# Shaping a minibinder against the PriA helicase domain

The target is the helicase ATP-binding domain of PriA from Neisseria gonorrhoeae, a protein that helps restart stalled DNA replication. The site is a largely helical surface with a few adjoining loops, and the binder is a 73-residue miniprotein of three helices.

Target sequence: QTALGRFRSFLLYGITGSGKTEVYFDAMAKVLAQGRQVLFLLPEINLTPQLLKRVENRFADVPTAVLHSRMAAGRRTQDYLRAMLGQAKLVIGTRLAVFTPLPDVGLIVVDEEHDGSFKQDNELRYHARDLAVWRAKQGGCPVVLGSATPSLESWHKAQSGAYRLLQL

Starting binder: SDAEAFERALAMLSGPDAKALARRAIRWMKNLLEIDEESGPFGFADEEDREFFREYMRDLIEELEALLRKAEQ

Folding the sequences together gives this model.
């Protein structure tokens, strides 16, 4: 598995409040310090002002683009351009952000956080997860899939060794 | 405003390196649509979700192509 170069899939398993976000931020900081881009995907319900404030506090000096479904069209286009031109190094968004071309992606993080009481599919369902893994493989970079309630498919892949399991 | 955002986007595409990256980005997005047409690796929940993806991608490609054409004038 180390023979795959820099591509590696990780399943980060931990309940809400277990510190998954801090693990994400630590990995992101290392990649951003190398000057490479990070794609951080999360469900719309988790893209909160509180989360964005934590990002701003941790990554104040990092040019950041935020891409979600409720953006004004002009702002969306500008942040897409900043990301695809490599000007924004940290790209945060919902499943739509997975469709953003990035010239030098060094890490993809997918937060599939589910509250056990969550009643509808989040917007980072299997198509965004699968595309994120596919992108990481094509780009030769790691992908981290975080969840408190991993899908049966993801769990199976961790058991078979396709994903490296990291338990919190 | 929309007009101010459009002008800023055009300014971002003023250099040859920016134009080249934009062309690569458009090519990459078009390739995703082609892969999806061949029953690609993307696991959509249903046809409605897949069509949302395709429409979103087409809209973004058209917007970027229009910007690039204007920037090249």
């Amino acid at each position: 598995q180390t023979a795959l170069g820099r591509f590696r899939s990780f399943l980060l398993y931990g309940i809400t409040g277990s510190g998954k976000t801090e693990v994400y931020f630590d990995a992101m900081a290392k990649v951003l310090a190398q000057g490479r881009q990070v794609l951080f995907l999360l469900p719309e319900i988790n893209l909160t002002p509180q989360l964005l404030k934590r990002v701003e506090n941790r990554f104040a000096d990092v040019p950041t683009a935020v891409l979600h479904s409720r953006m004004a069209a002009g702002r969306r286009t500008q942040d897409y351009l900043r990301a695809m031109l490599g000007q924004a190094k940290l790209v945060i968004g919902t499943r739509l952000a997975v469709f953003t071309p990035l010239p030098d992606v060094g890490l993809i993080v997918v937060d599939e956080e589910h509250d056990g009481s969550f009643k509808q599919d989040n917007e980072l369902r299997y198509h965004a997860r699968d595309l994120a893994v596919w992108r990481a493989k094509q780009g030769g970079c790691p992908v981290v899939l975080g969840s408190a309630t991993p899908s049966l498919e993801s769990w199976h892949k961790a058991q078979s060794g396709a994903y490296r399991l990291l338990q919190l | 405003s929309d007009a101010e955002a459009f002008e800023r986007a055009l300014a971002m595409l003023s250099g040859p390196d920016a134009k080249a990256l934009a062309r690569r980005a458009i090519r990459w997005m078009k390739n995703l649509l082609e892969i999806d047409e061949e029953s690609g690796p993307f696991g959509f929940a249903d046809e409605e979700d897949r069509e949302f993806f395709r429409e979103y991608m087409r809209d973004l490609i058209e917007e970027l192509e229009a910007l690039l054409r204007k920037a090249e004038q």

Every structure and outcome here comes from computational prediction, and none from an experiment. Each step mutates the running best and is judged against it.

## Helix 3 and the loop leading into it

We begin with binder Phe52 to Glu, which is predicted to be advantageous. The phenylalanine lies against target Arg95 and Leu96. The glutamate keeps the Leu96 contact and hydrogen bonds to target Ser69, which apparently outweighs sitting near the like charge of target Glu44.

The whole binder also resettles: its Ala25 leaves target Met84 and Pro101 for Tyr80, and its Leu21 meets Met84. The benefit may come partly from this new seating. The mutant becomes the running best.

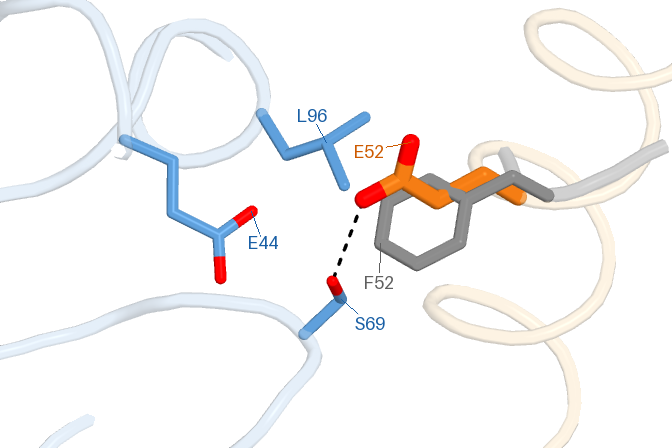
Phe52 to Glu beside target Glu44, Ser69 and Leu96, with the old binder laid onto the new pose, the old side chain gray, the new one orange and target residues blue. Only one of the repeated predictions is pictured each time, with dashes for its possible hydrogen bonds; some don't hold up in repeat predictions, and the text doesn't count them.

Ala45 to Pro, in the binder's loop, is predicted to be tolerated, with no real change. The alanine only grazes target Leu124, and the proline has no consistent partner. A backbone hydrogen bond appears between binder Gly43 and that leucine, but brings no evident benefit, and the running best keeps Ala45.

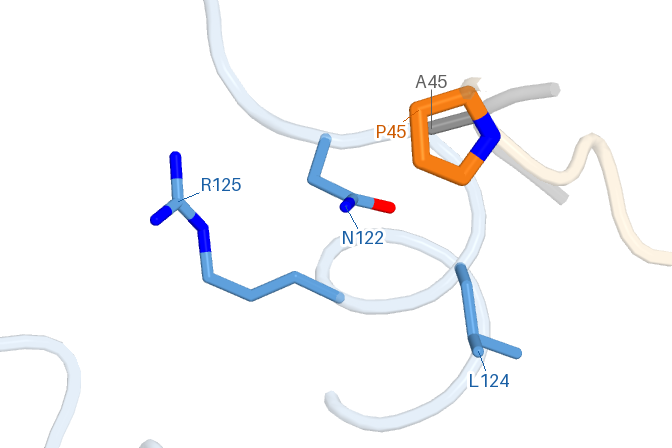
Ala45 to Pro, with target Asn122, Leu124 and Arg125.

Changing binder Phe53 to Tyr is expected to reduce affinity. The phenylalanine touches both Leu96 and Phe99 of the target, whereas the tyrosine holds only Phe99, and binder Ala25 slides back to its starting partners. A hydroxyl probably fits poorly in this greasy patch, where it would give up water for little return. Phe53 stays.

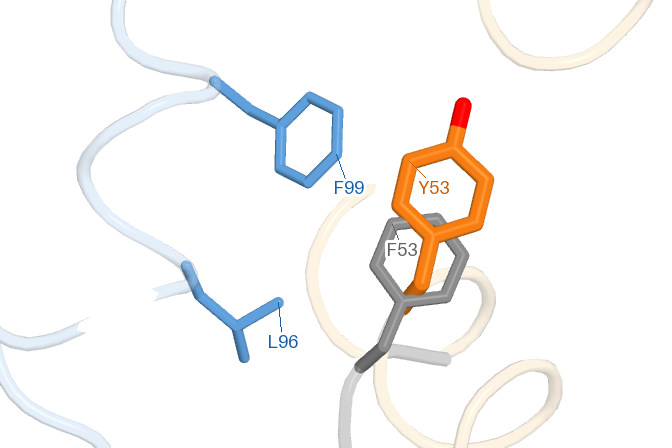
Phe53 to Tyr, with target Leu96 and Phe99.

Farther along helix 3, binder Leu67 to Lys is predicted to be severely damaging. The leucine makes only glancing contact with target Thr77 and Leu81, yet with lysine the complex can no longer be placed reliably, so there are no new contacts to interpret. Perhaps the leucine supports the binder's own helical bundle, where a charge would be costly. It is retained.

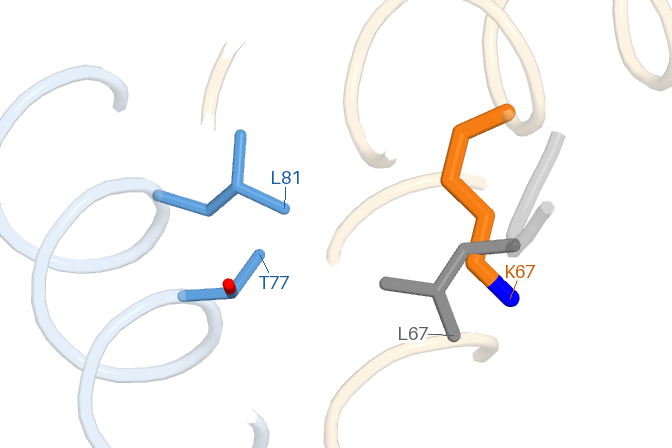
Leu67 to Lys, with target Thr77 and Leu81.

## Helix 1 near target Gly74 and Gln78

Binder Asp2 to Ile is expected to reduce affinity sharply. The aspartate brushes target Ala72, Gly74 and Arg75, while the isoleucine finds no lasting contact. So small a loss hardly explains the result, especially as binder Glu63 gains a salt bridge to target Arg76. An acid may help by stabilizing the start of the helix or by complementing Arg75 at a distance. Asp2 remains.

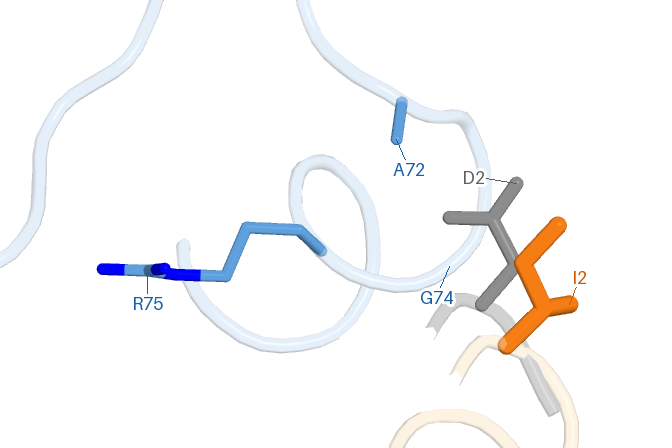
Asp2 to Ile, with target Ala72, Gly74 and Arg75.

The next step, binder Arg8 to Tyr, is predicted to be damaging. Both side chains rest against target Gln78, so the local contacts offer little explanation. The binder does move, however, losing the contacts of its Leu21 with target Met84 and its Ala25 with target Tyr80. The rigid ring may suit that seating less well than a flexible arginine, and it is not kept.

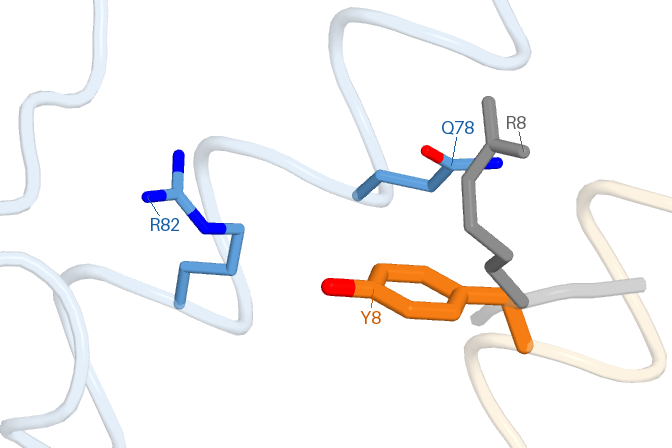
Arg8 to Tyr, with target Gln78 and Arg82.

## The surface around target Leu96 and Phe99

Pairing binder Ala45 to Pro with Tyr56 to Glu is expected to reduce affinity. The proline now touches target Tyr126. At position 56, the tyrosine spans target His68, Ser69, Arg76 and Leu96, while the glutamate only skims Arg95 and Leu96, and the binder changes position.

Since the proline alone makes no difference on this same background, losing the tyrosine is the likely cause. A broad ring can cover a surface that a short acid cannot, even with arginines nearby. Neither mutation goes forward.

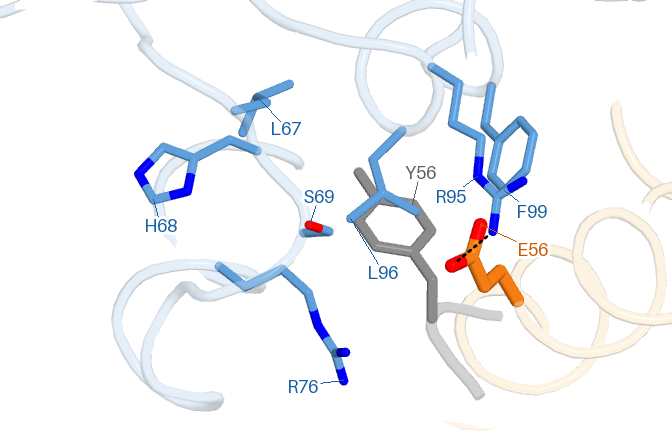
Tyr56 to Glu, with target Leu67, His68, Ser69, Arg76, Arg95, Leu96 and Phe99.

Binder Glu52 to Tyr is predicted to be damaging. The tyrosine retains the contact with target Leu96 and removes the like-charge pairing with target Glu44, but gives up the hydrogen bond to Ser69. Binder Ala25 again meets target Met84 and Pro101. Both aromatic residues tried at position 52 fall behind glutamate, suggesting that the polar link and its accompanying pose matter more than ring surface. Glu52 stays.

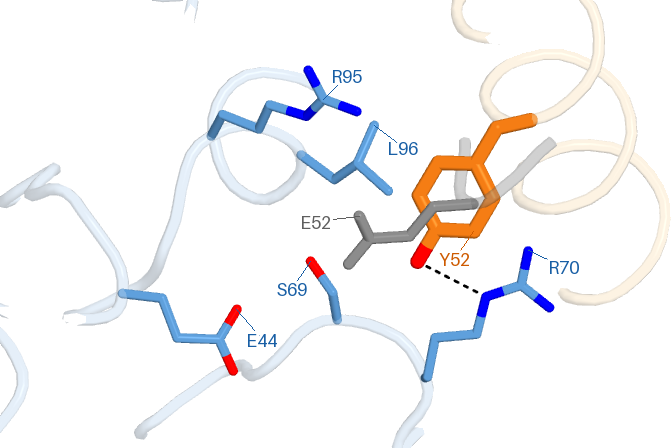
Glu52 to Tyr, with target Glu44, Ser69, Arg70, Arg95 and Leu96.

On helix 2, mutating binder Leu32 to Val is expected to reduce affinity. Either residue touches target Phe99, but with valine, binder Ala25 loses target Tyr80. Valine is shorter and less comfortable in a helix, so it may hold this face less snugly against the target. The running best keeps leucine.

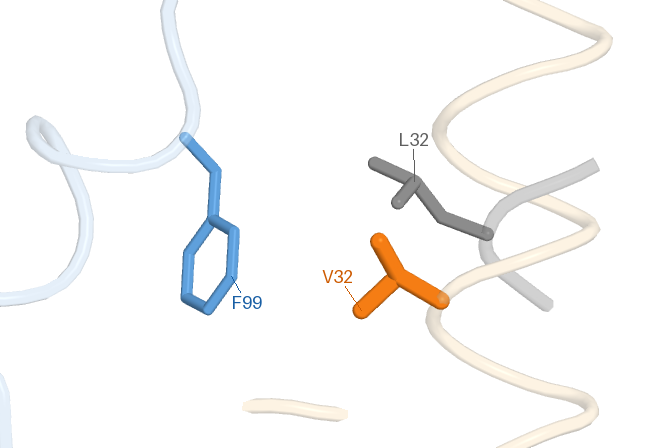
Leu32 to Val, with target Phe99.

Back in the loop, binder Phe44 to His is predicted to be damaging. The phenylalanine has just a fleeting contact with target Leu124, and the histidine has no stable one. The binder nevertheless shifts, with its Ala25 returning from target Tyr80 to Met84 and Pro101. The effect looks indirect, possibly because the more hydrophobic ring anchors the loop to the binder's own core. Phe44 is retained.

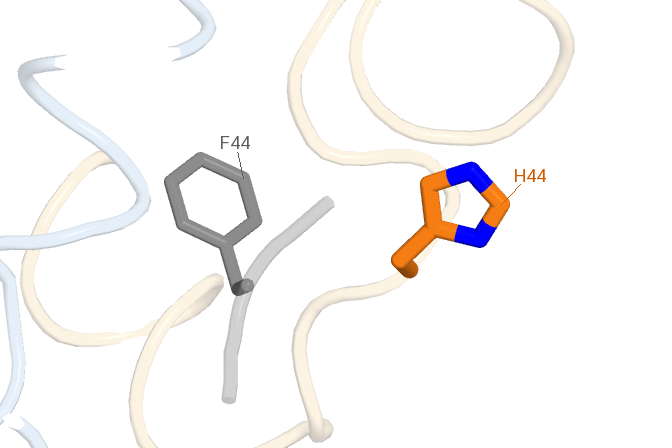
Phe44 to His, with the old binder laid onto the new pose and no target residue near enough to draw.

## Helices 1 and 2 along the target's Gly74 to Leu85 stretch

Together, binder Leu21 to Gln and Trp28 to Tyr are expected to enhance affinity. Leu21 touches target Met84, and the glutamine reaches both Met84 and Leu85. Trp28 lies against target Phe99 and Pro101; the tyrosine gives up Pro101 but keeps Phe99 and hydrogen bonds to its backbone.

Glutamine can lay its methylenes on a hydrophobic surface while leaving its amide in water, and tyrosine combines ring packing with a polar tip. Either could account for the gain, since neither is tested alone. Both enter the running best.

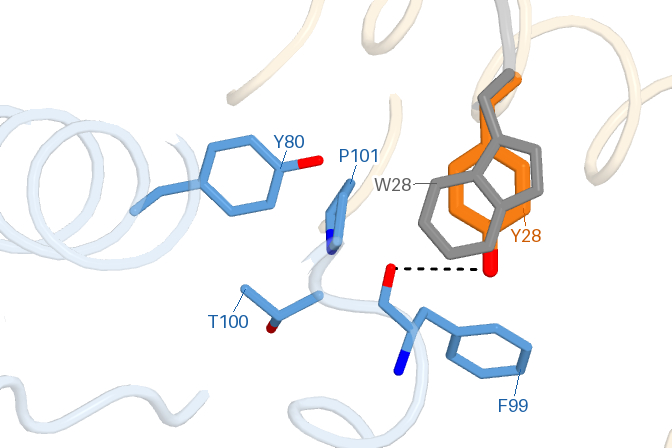
Trp28 to Tyr, with target Tyr80, Phe99, Thr100 and Pro101.

Binder Ala9 to Asn is predicted to be advantageous. The alanine scarcely reaches target Leu81, whereas the asparagine fits against Thr77, Gln78 and Leu81 and hydrogen bonds to the backbone of Gly74. It seems to fill an underused space with a suitably placed amide, more than offsetting the lost contact between binder Arg8 and target Gln78. Asn9 is carried forward.

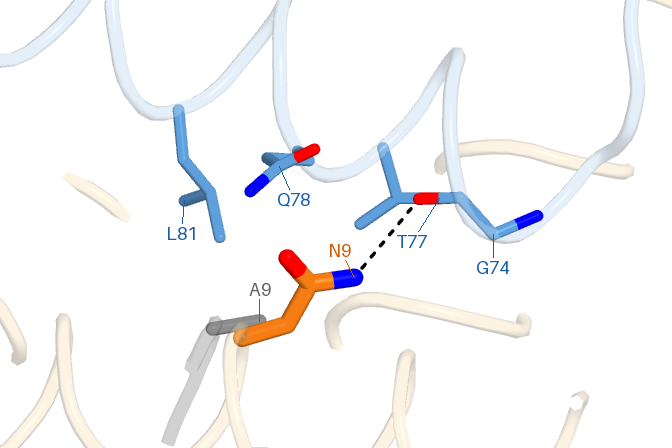
Ala9 to Asn, with target Gly74, Thr77, Gln78 and Leu81.

## Around target Arg76, Tyr80 and Phe99

The combination of binder Phe42 to Tyr and Leu60 to Lys is predicted to be strongly damaging. Residue 42 moves from target Phe99 to Leu131. Leu60 touches target Arg76 and Tyr80, but the lysine holds only Tyr80. Farther away, binder Asn9 loses its hydrogen bond and binder Gln21 leaves target Met84. Both mutations add polarity at packing positions, and this step cannot divide the blame. Neither is kept.

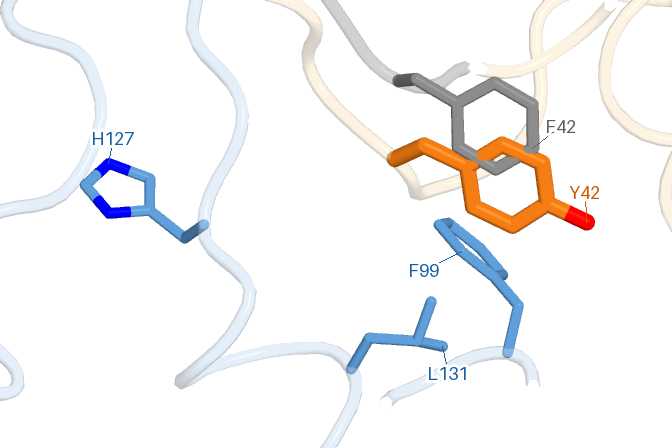
Phe42 to Tyr, with target Phe99, His127 and Leu131.

Taken alone, binder Leu60 to Lys is expected to reduce affinity greatly. The lysine still touches target Tyr80, but it puts a positive charge close to target Arg76, where the leucine made a packing contact. The Asn9 hydrogen bond and the contact of Gln21 with target Met84 disappear again, so repulsion may be unsettling the wider interface. The lysine is enough to explain the previous result, leaving the effect of Tyr42 itself unknown. Leu60 stays.

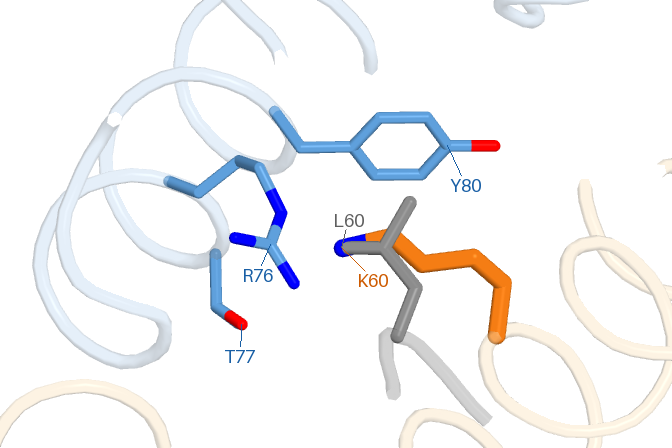
Leu60 to Lys, with target Arg76, Thr77 and Tyr80.

Binder Met29 to Leu is predicted to be tolerated, leaving things about level. The methionine rests on target Tyr80, while the leucine only brushes Tyr80 and Phe99. Binder Ala25 also loses Tyr80, but binder Tyr28 picks up target Pro101, which may compensate. The running best keeps Met29.

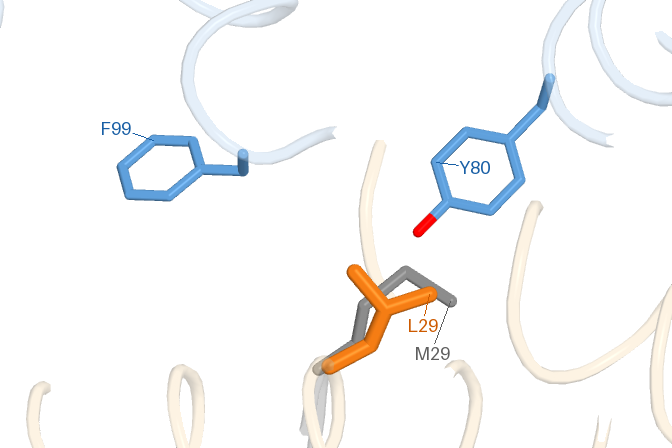
Met29 to Leu, with target Tyr80 and Phe99.

## The resulting complex

The best design overall carries Ala9 to Asn, Leu21 to Gln, Trp28 to Tyr and Phe52 to Glu. It is predicted to bind far better than the starting design, and its interface is modelled with confidence.

Final binder: SDAEAFERNLAMLSGPDAKAQARRAIRYMKNLLEIDEESGPFGFADEEDREEFREYMRDLIEELEALLRKAEQ

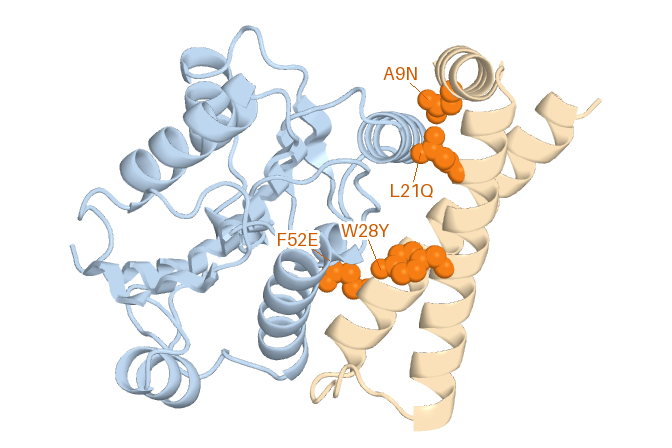
The whole final complex, with the target pale blue, the binder pale orange and side chains that differ from the start as orange spheres.

## What this target wants from a binder

The predictions favor hydrophobic coverage of target Tyr80, Leu96 and Phe99. On the binder, that means phenylalanine at 53, a broad tyrosine at 56 and leucines at 32 and 60, while position 29 accepts methionine or leucine. Binder Phe42 and Met57 also touch target Phe99, and Met12 and Leu64 cover target Leu81, though none of these is tested individually.

Around this core, the predictions favor polar side chains with specific partners: Asn9 for the backbone of target Gly74, and Glu52 for target Ser69. Gln21 and Tyr28 are favored as a pair, facing target Met84 and Leu85 and target Phe99, respectively. Binder Asp49 and Asp59 form salt bridges with target Arg95 and Arg76, although their value is untested.

They argue against lysine at binder positions 60 and 67, an added hydroxyl at 53, an aromatic ring at 52, tyrosine at 8, valine at 32 and probably glutamate at 56. They also favor keeping binder Asp2, Phe44 and Leu67, where the tested replacements are predicted to weaken binding even though the original side chains hardly touch the target.